The target is a MIP18 family-like domain-containing protein from Chloroflexota.

Target sequence: MSLEATLREQILLRLVQVIDPETGVDVLRMQLVEDLEVDEATGTVSYRFRPSSPLCPLALSLATDIKHAIAGIPGVHQQHITVTNYVRAEDLTQIINQDEA

Starting nanobody binder, numbered sequentially along the chain: DVQLVESGGGLVQPGGSLRLSCAYSGSISSIALMDWYRQAPGKERELVAGILRRGGGIADSTNYADSVKGRFTISRDSAKNTVYLQMNSLKPEDTAVYYCNAFQNIRGTLYLYWGQGTQVTVSS

Predicted complex (target, then binder):
């Protein structure tokens, strides 16, 4: 394990292990995570979650897996997630980003 | 934990009606998505209808797949811990196993729960 890996590098390494069960392909290769921005100083991570189709039956589970994979990295303190290309985009965005207090 | 149990499925003629129930036990937060999905033989599971519980006296928000709009109605009865799917004007294409799920954020952690499913068969 490299203790010198940046937070962004650690995030990417975790995300390649998140597999879409319908395709057997990781969420990065599937381009389900877009515009990843990492503020290393604050541990704030922002990204767009884009399901492969507007009616994706796995959207909720994939969003969960992605958020949890990133949250498990030491140094990540907050995530700001925007859901796009999904029939429930606004609802899912609201729930995923609820205040944690 | 939340446990979901679907009921109300069965065999019905085209044009008929059924009401599915999704009874839940355990704690559901004031803001939660509660959905019905279906999966027909040989097809992908698809979202049918969903209800967003918004809390704070704010009215629930509902969403429907185009294929069921005007025929299906999702509703919630908080006193009975139950979400309903009223299915009218049923077609053979509605034949599937129907699944209830719940999705919620509790203190930053996302939880997703599925029921076991209930069979709906629309056949003449």
């Amino acid at each position: 394990m490299s203790l010198e890996a940046t937070l962004r590098e650690q995030i990417l390494l975790r995300l390649v292990q998140v597999i879409d069960p319908e395709t057997g392909v990781d969420v990065l290769r599937m381009q389900l995570v877009e515009d990843l921005e990492v503020d290393e100083a604050t541990g704030t991570v922002s990204y767009r979650f884009r399901p492969s189709s507007p009616l994706c039956p796995l959207a909720l589970s994939l969003a969960t897996d992605i958020k949890h994979a990133i949250a498990g990295i030491p140094g990540v303190h907050q995530q700001h997630i925007t859901v796009t290309n999904y029939v429930r985009a606004e609802d899912l965005t609201q729930i995923i980003n609820q205040d944690e207090a | 934990d939340v446990q979901l149990v679907e009921s109300g499925g069965g065999l019905v003629q085209p044009g008929g009606s059924l009401r599915l129930s999704c009874a839940y036990s355990g704690s559901i937060s004031s803001i939660a998505l509660m959905d019905w999905y279906r999966q027909a033989p040989g097809k992908e599971r698809e979202l049918v209808a969903g209800i967003l519980r918004r809390g704070g006296g704010i009215a629930d928000s509902t969403n429907y797949a185009d294929s069921v709009k005007g025929r299906f109605t999702i509703s919630r009865d908080s006193a009975k811990n139950t979400v309903y799917l009223q299915m009218n004007s049923l077609k053979p294409e509605d034949t599937a196993v129907y699944y209830c799920n719940a999705f919620q954020n509790i203190r930053g952690t996302l939880y997703l729960y599925w029921g076991q499913g209930t069979q709906v068969t629309v056949s003449s």

All structures and binding effects here are predicted by computation, and none is measured.

Problem. Phe103, in the binder's CDR3, packs against target Leu60, Leu92 and Ile95. Does F103L disrupt the modelled association with the target?

Solution. No, predicted association is promoted. Leu103 keeps only the Leu60 contact, and binder Leu52 gains target Gln94, while binder Leu33 and Asn105 lose some contacts. A smaller nonpolar side chain may fit more easily, though the contacts alone do not explain the gain. This variant becomes the template, the best design so far and the basis for further substitutions.

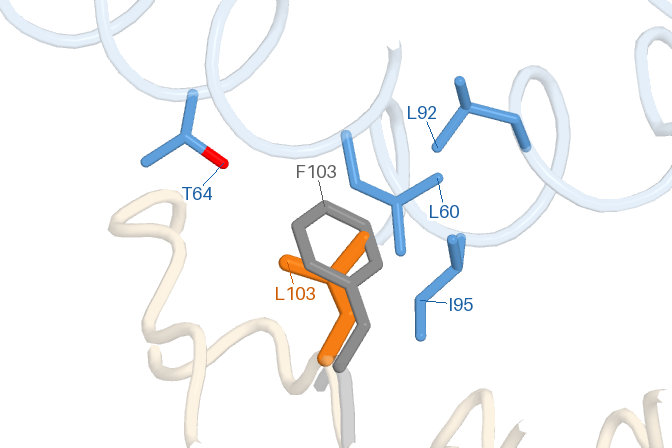
F103L near target Leu60, Leu92 and Ile95, with the old side chain gray, the new one orange and target residues blue. Here and below, any dashes link polar atoms that lie close in one sampled model; the text follows the consensus of the predictions, so the two can differ.

Problem. Binder Leu110, in CDR3, rests on target Thr64, Lys67 and Ile96, and its backbone hydrogen-bonds to His68. Assess whether L110T damages predicted binding.

Solution. It does; predicted binding suffers severely, and no reliable pose emerges. Threonine is probably too short and polar to bridge these two target helices.

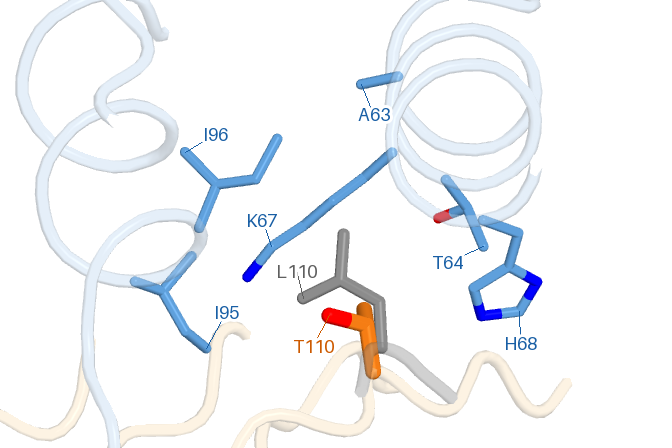
L110T laid onto the template's pose, near target Thr64, Lys67, His68 and Ile96.

Problem. Binder Arg54, in CDR2, only grazes target Gln94. Does R54Y strengthen or weaken the modelled complex?

Solution. It weakens the modelled complex greatly, leaving the binder's placement uncertain. So faint an original contact does not explain the loss.

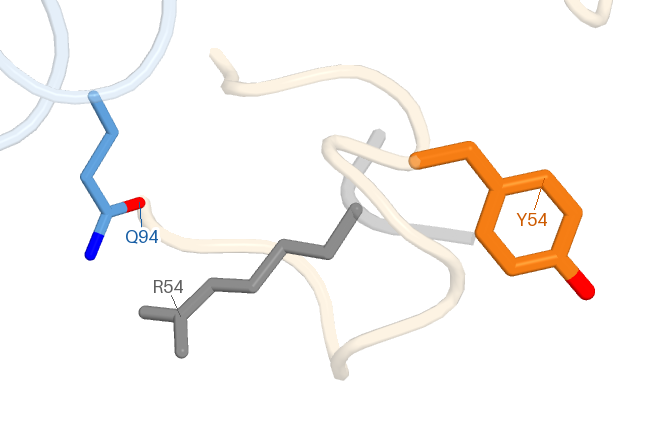
R54Y beside target Gln94.

Problem. Binder Leu33, in CDR1, lies against target Arg88 and Ile95. Determine whether the L33M variant retains, exceeds, or falls short of the template's predicted binding.

Solution. It falls far short in the prediction, with no dependable pose. Methionine is also nonpolar, so the reason is unclear; its greater length and flexibility may be poorly accommodated in this template.

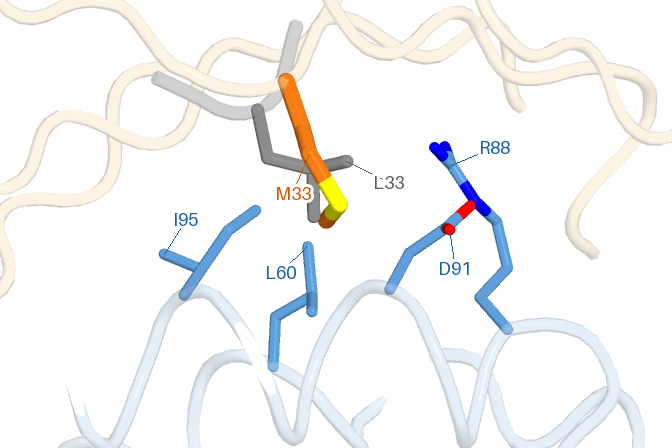
L33M among target Leu60, Arg88, Asp91 and Ile95.

Problem. Binder Ser30, in CDR1, makes no consistent contact with the target. Does S30H disrupt the modelled association?

Solution. Yes, predicted association is disrupted. His30 makes no consistent contact either. Binder Ala32, Tyr37 and Glu44 gain packing on target Ile95, Pro57 and Glu22, respectively, while binder Ile31, Leu47 and Leu52 lose it on target Gln98, Arg88 and Gln94. The effect seems indirect, perhaps through a shift in pose.

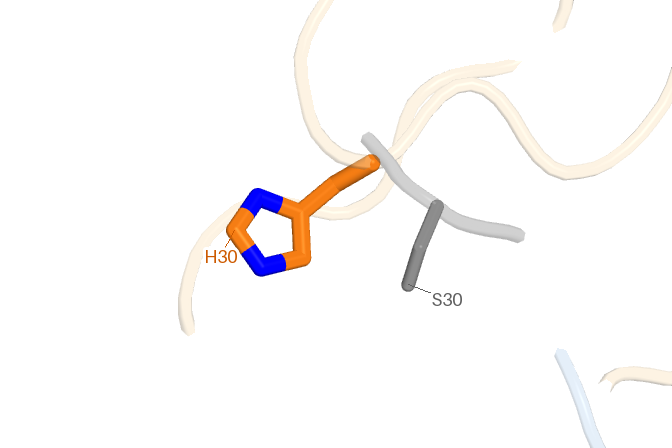
S30H, with the old binder laid onto the new pose and no target residue close enough to draw.

Problem. Binder Leu112, in CDR3, covers Leu60 and Ser61 on a target helix. Assess whether L112Q damages predicted binding.

Solution. It does; predicted binding suffers badly, and no pose can be trusted. A polar amide is probably a poor partner for target Leu60.

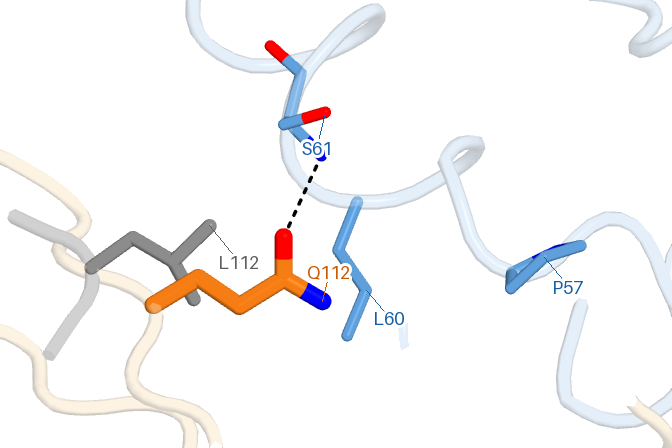
L112Q near target Pro57, Leu60 and Ser61.

Problem. Binder Leu110 still sits against target Thr64, Lys67 and Ile96. Does L110F strengthen or weaken the modelled complex?

Solution. It weakens the modelled complex sharply, and the binder finds no convincing position. Nonpolar character alone seems insufficient, as a rigid ring may crowd a space that suits leucine.

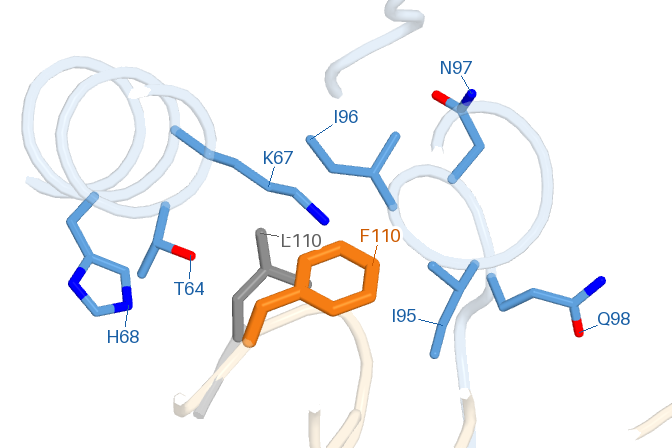
L110F laid onto the template's pose, near target Thr64, Lys67, His68 and Ile96.

Problem. Binder Asn105, in CDR3, hydrogen-bonds to the target backbone at Ile95, Ile96 and Gln98, and packs against Gln98. Determine whether the N105D variant retains, exceeds, or falls short of the template's predicted binding.

Solution. Predicted binding falls far short, with no reliable pose. Asparagine's amide can donate hydrogen bonds to the carbonyls exposed at a helix end. Aspartate has nearly the same shape but cannot donate, and its charge probably repels those oxygens.

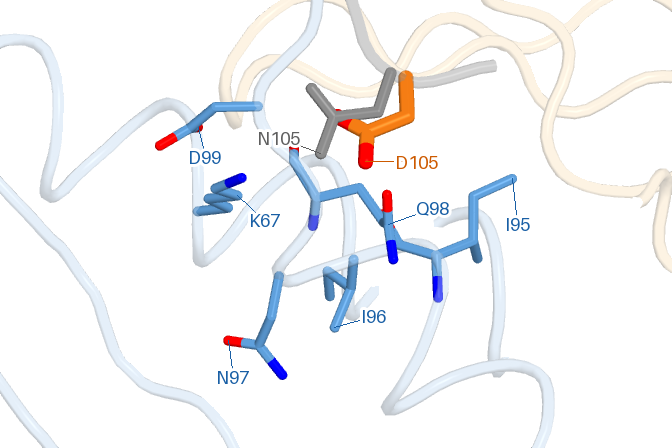
N105D laid onto the template's pose, near target Ile95, Ile96 and Gln98.

Problem. Binder Leu103 contacts target Leu60. Does L103E disrupt the modelled association?

Solution. Yes, predicted association is severely disrupted, and the pose becomes uncertain. Phenylalanine and leucine both offer a nonpolar surface, whereas glutamate would probably bury a charge without a partner.

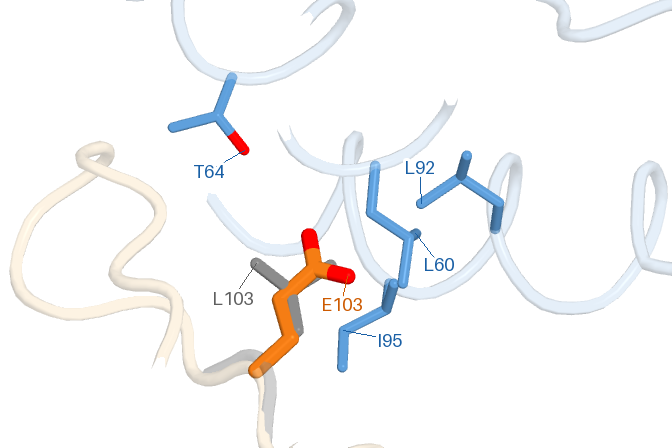
L103E among target Leu60, Thr64, Leu92 and Ile95.

Problem. The backbone of binder Gly108, in CDR3, hydrogen-bonds to target Lys67. Assess whether G108Y damages predicted binding.

Solution. It does; predicted binding suffers heavily, with no credible pose. Glycine allows backbone angles that other residues resist, so tyrosine may distort the loop or simply lack room.

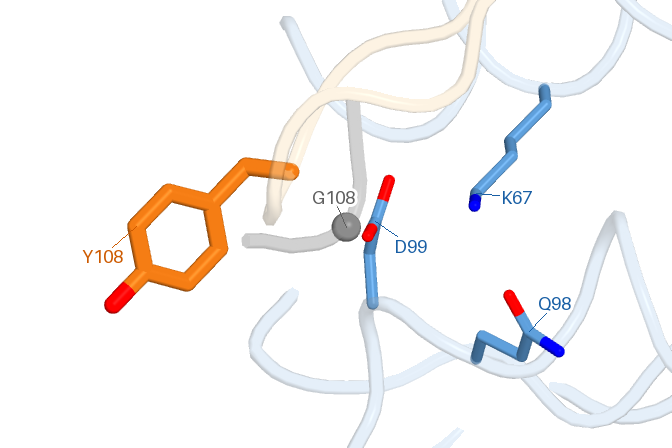
G108Y near target Lys67, Gln98 and Asp99.

Problem. Binder Asn105 still hydrogen-bonds to the target backbone at Ile95, Ile96 and Gln98. Does N105L strengthen or weaken the modelled complex?

Solution. It weakens the modelled complex greatly, and no dependable pose is found. Leucine is similar in size and uncharged, but like aspartate it has no side-chain donor, which suggests that the hydrogen bonds are what matter.

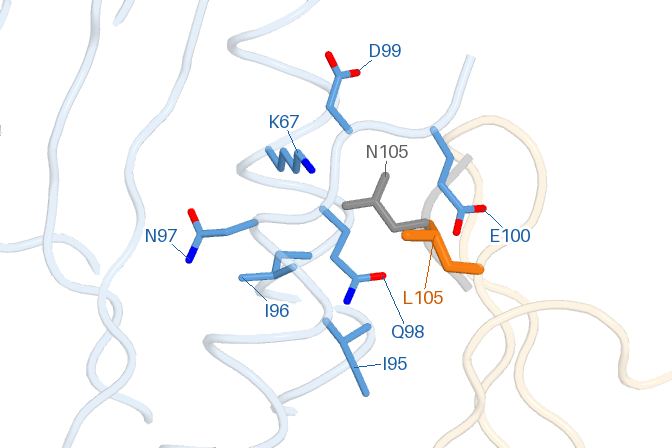
N105L near target Ile95, Ile96 and Gln98.

Problem. Binder Leu110 combines packing on target Thr64, Lys67 and Ile96 with a backbone hydrogen bond to His68. Determine whether the L110P variant retains, exceeds, or falls short of the template's predicted binding.

Solution. It falls far short in the prediction. Yet Pro110 keeps those contacts and adds packing on His68, while binder Leu103 gains target Ile95. The contacts do not account for the result; proline may strain the loop or fill the space less well.

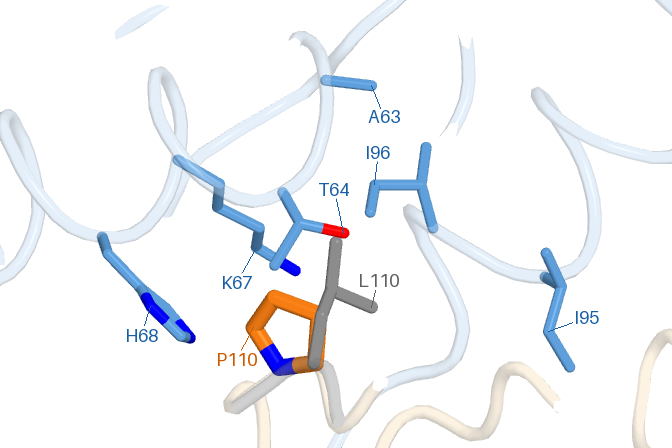
L110P against target Thr64, Lys67, His68 and Ile96.

Problem. Binder Leu33 still rests on target Arg88 and Ile95. Does L33F disrupt the modelled association?

Solution. Yes, predicted association is badly disrupted, leaving no trustworthy pose. The ring may be too bulky for this site in the present template.

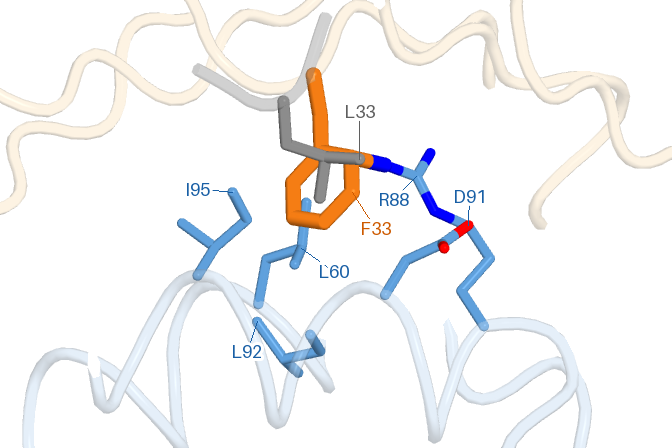
L33F among target Leu60, Arg88, Asp91, Leu92 and Ile95.

Problem. Binder Ile31, in CDR1, packs against Gln98 in a target loop. Assess whether I31R damages predicted binding.

Solution. It doesn't; predicted binding improves. Arg31 only brushes target Ile95, but binder Leu33 gains target Asp91 and Leu92, and binder Tyr37 gains target Pro57. The benefit may come from a reseating of the binder, since the arginine itself forms no salt bridge. This variant becomes the template.

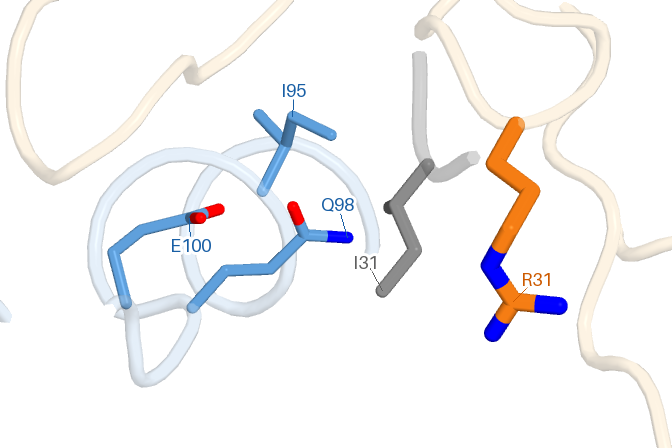
I31R near target Ile95, Gln98 and Glu100.

Problem. Binder Thr109, in CDR3, lightly touches target His68. Does T109R strengthen or weaken the modelled complex?

Solution. It does neither, as predicted binding is about the same. Arg109 packs against His68, but this contact is probably too exposed to add much. The template is unchanged.

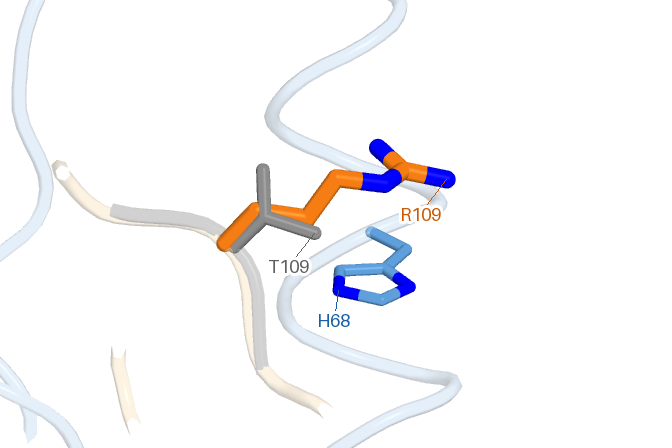
T109R beside target His68.

Problem. Binder Gly50, in CDR2, makes glancing contact with target Arg88. Determine whether the G50E variant retains, exceeds, or falls short of the template's predicted binding.

Solution. Predicted binding falls far short, with no settled pose. Although glutamate could in principle pair with Arg88, there may be no room for it, and target Asp91 nearby carries a like charge.

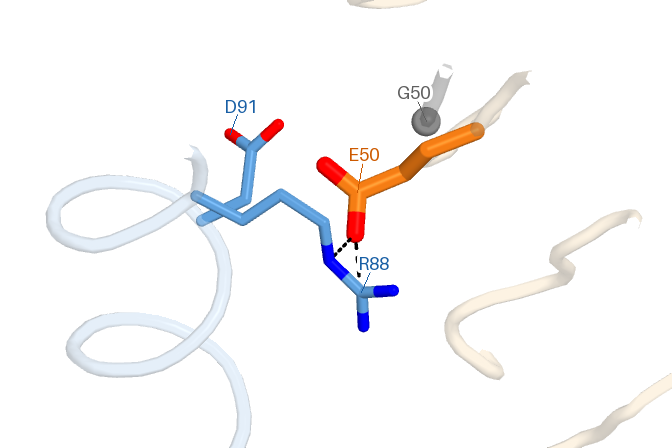
G50E near target Arg88 and Asp91.

Problem. Binder Asn101, in CDR3, just reaches target Leu60. Does N101W disrupt the modelled association?

Solution. No, predicted association is essentially unaffected. Trp101 packs against Leu60, perhaps adding little because binder Leu103 and Leu112 already cover that residue. The substitution is not carried forward.

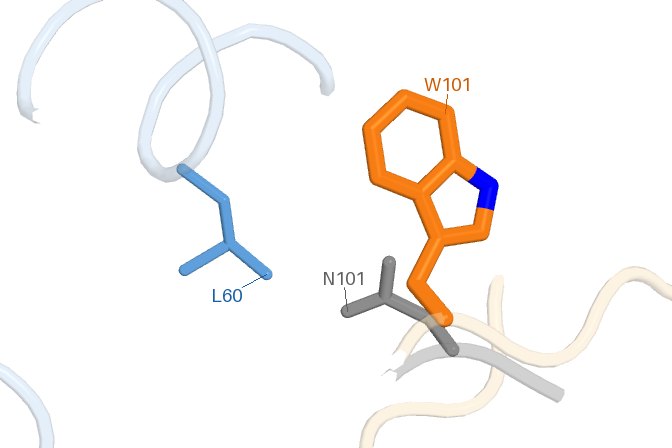
N101W beside target Leu60.

Problem. With Arg31 in the template, binder Leu33 contacts target Arg88, Asp91, Leu92 and Ile95. Assess whether L33M damages predicted binding in this setting.

Solution. It doesn't; predicted binding improves. Met33 keeps those contacts and extends to target Leu60, while binder Asp35 and Glu46 gain packing on target Arg88 and Leu55, respectively. The same substitution did much worse earlier, and the two templates differ only by I31R, which may position CDR1 so that the longer side chain fits. This variant becomes the template.

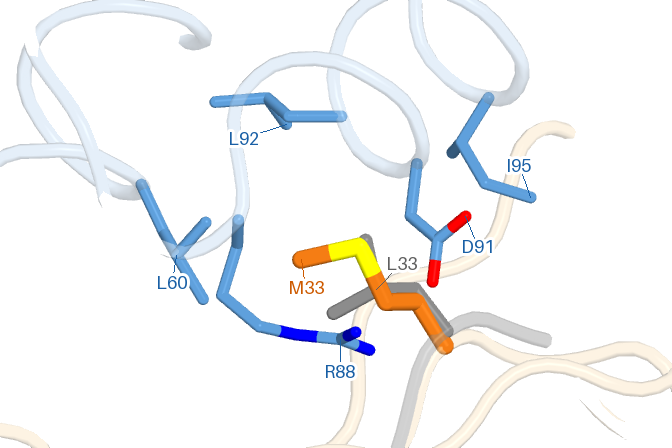
L33M among target Leu60, Arg88, Asp91, Leu92 and Ile95.

Problem. Binder Leu112 still lies on target Leu60 and Ser61. Does L112E strengthen or weaken the modelled complex?

Solution. It weakens the modelled complex. Glu112 only skims both residues, and binder Glu46 loses its packing on target Leu55. As with glutamine, a polar tip seems ill-suited to covering Leu60.

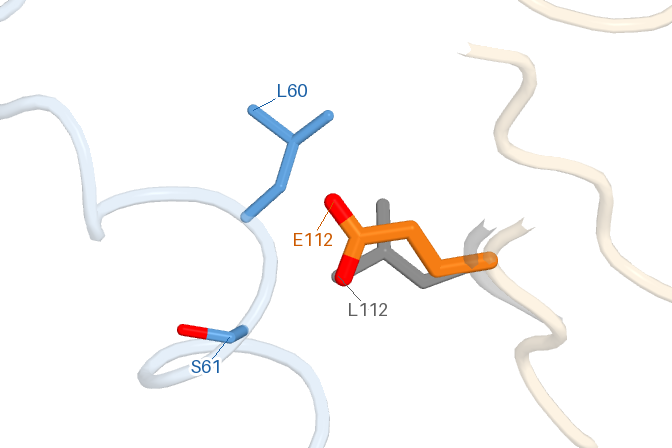
L112E near target Leu60 and Ser61.

The best design overall carries F103L, I31R and L33M. Its pose is modelled with confidence, and its predicted binding is far better than that of the starting binder.

Final sequence: DVQLVESGGGLVQPGGSLRLSCAYSGSISSRAMMDWYRQAPGKERELVAGILRRGGGIADSTNYADSVKGRFTISRDSAKNTVYLQMNSLKPEDTAVYYCNALQNIRGTLYLYWGQGTQVTVSS

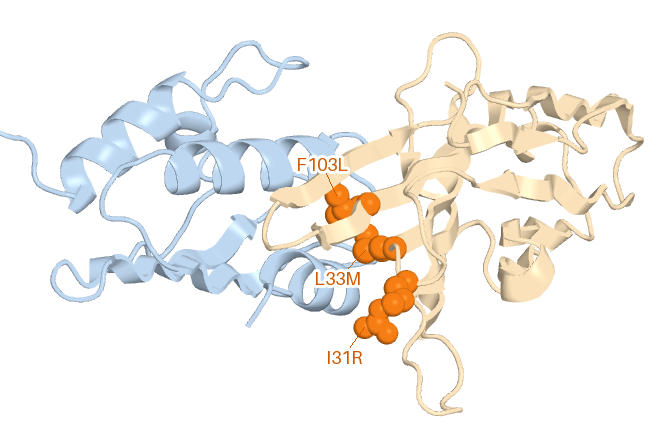
The whole final complex, with the target pale blue, the binder pale orange and the side chains that differ from the start as orange spheres.

The predictions favor nonpolar, nonaromatic side chains against the target's helices: leucine at binder position 103 on target Leu60 and Ile95, leucine at 110 on Thr64, Lys67 and Ile96, and leucine at 112 on Leu60 and Ser61. Methionine at binder position 33 spans target Leu60, Leu92 and Ile95, but is favored only alongside binder Arg31. Where the target exposes its backbone around Ile95 and Gln98, the predictions favor asparagine's donor amide at binder position 105, with glycine kept at 108.

The final model also has a salt bridge from binder Asp35 to target Arg88, and binder framework residues Tyr37, Leu47 and Asn63 lie along the target loops bearing Leu55, Pro57 and Tyr86 to Arg88. None of these binder residues was varied, so their contribution is untested.

The predictions disfavor polar or charged replacements for binder leucines 103, 110 and 112, phenylalanine at 33 or 110, proline at 110, and large side chains in place of Gly50 or Gly108. Histidine at binder position 30 and tyrosine at 54 also fare poorly despite little original contact there, while extra packing from 101 or 109 brings no expected gain.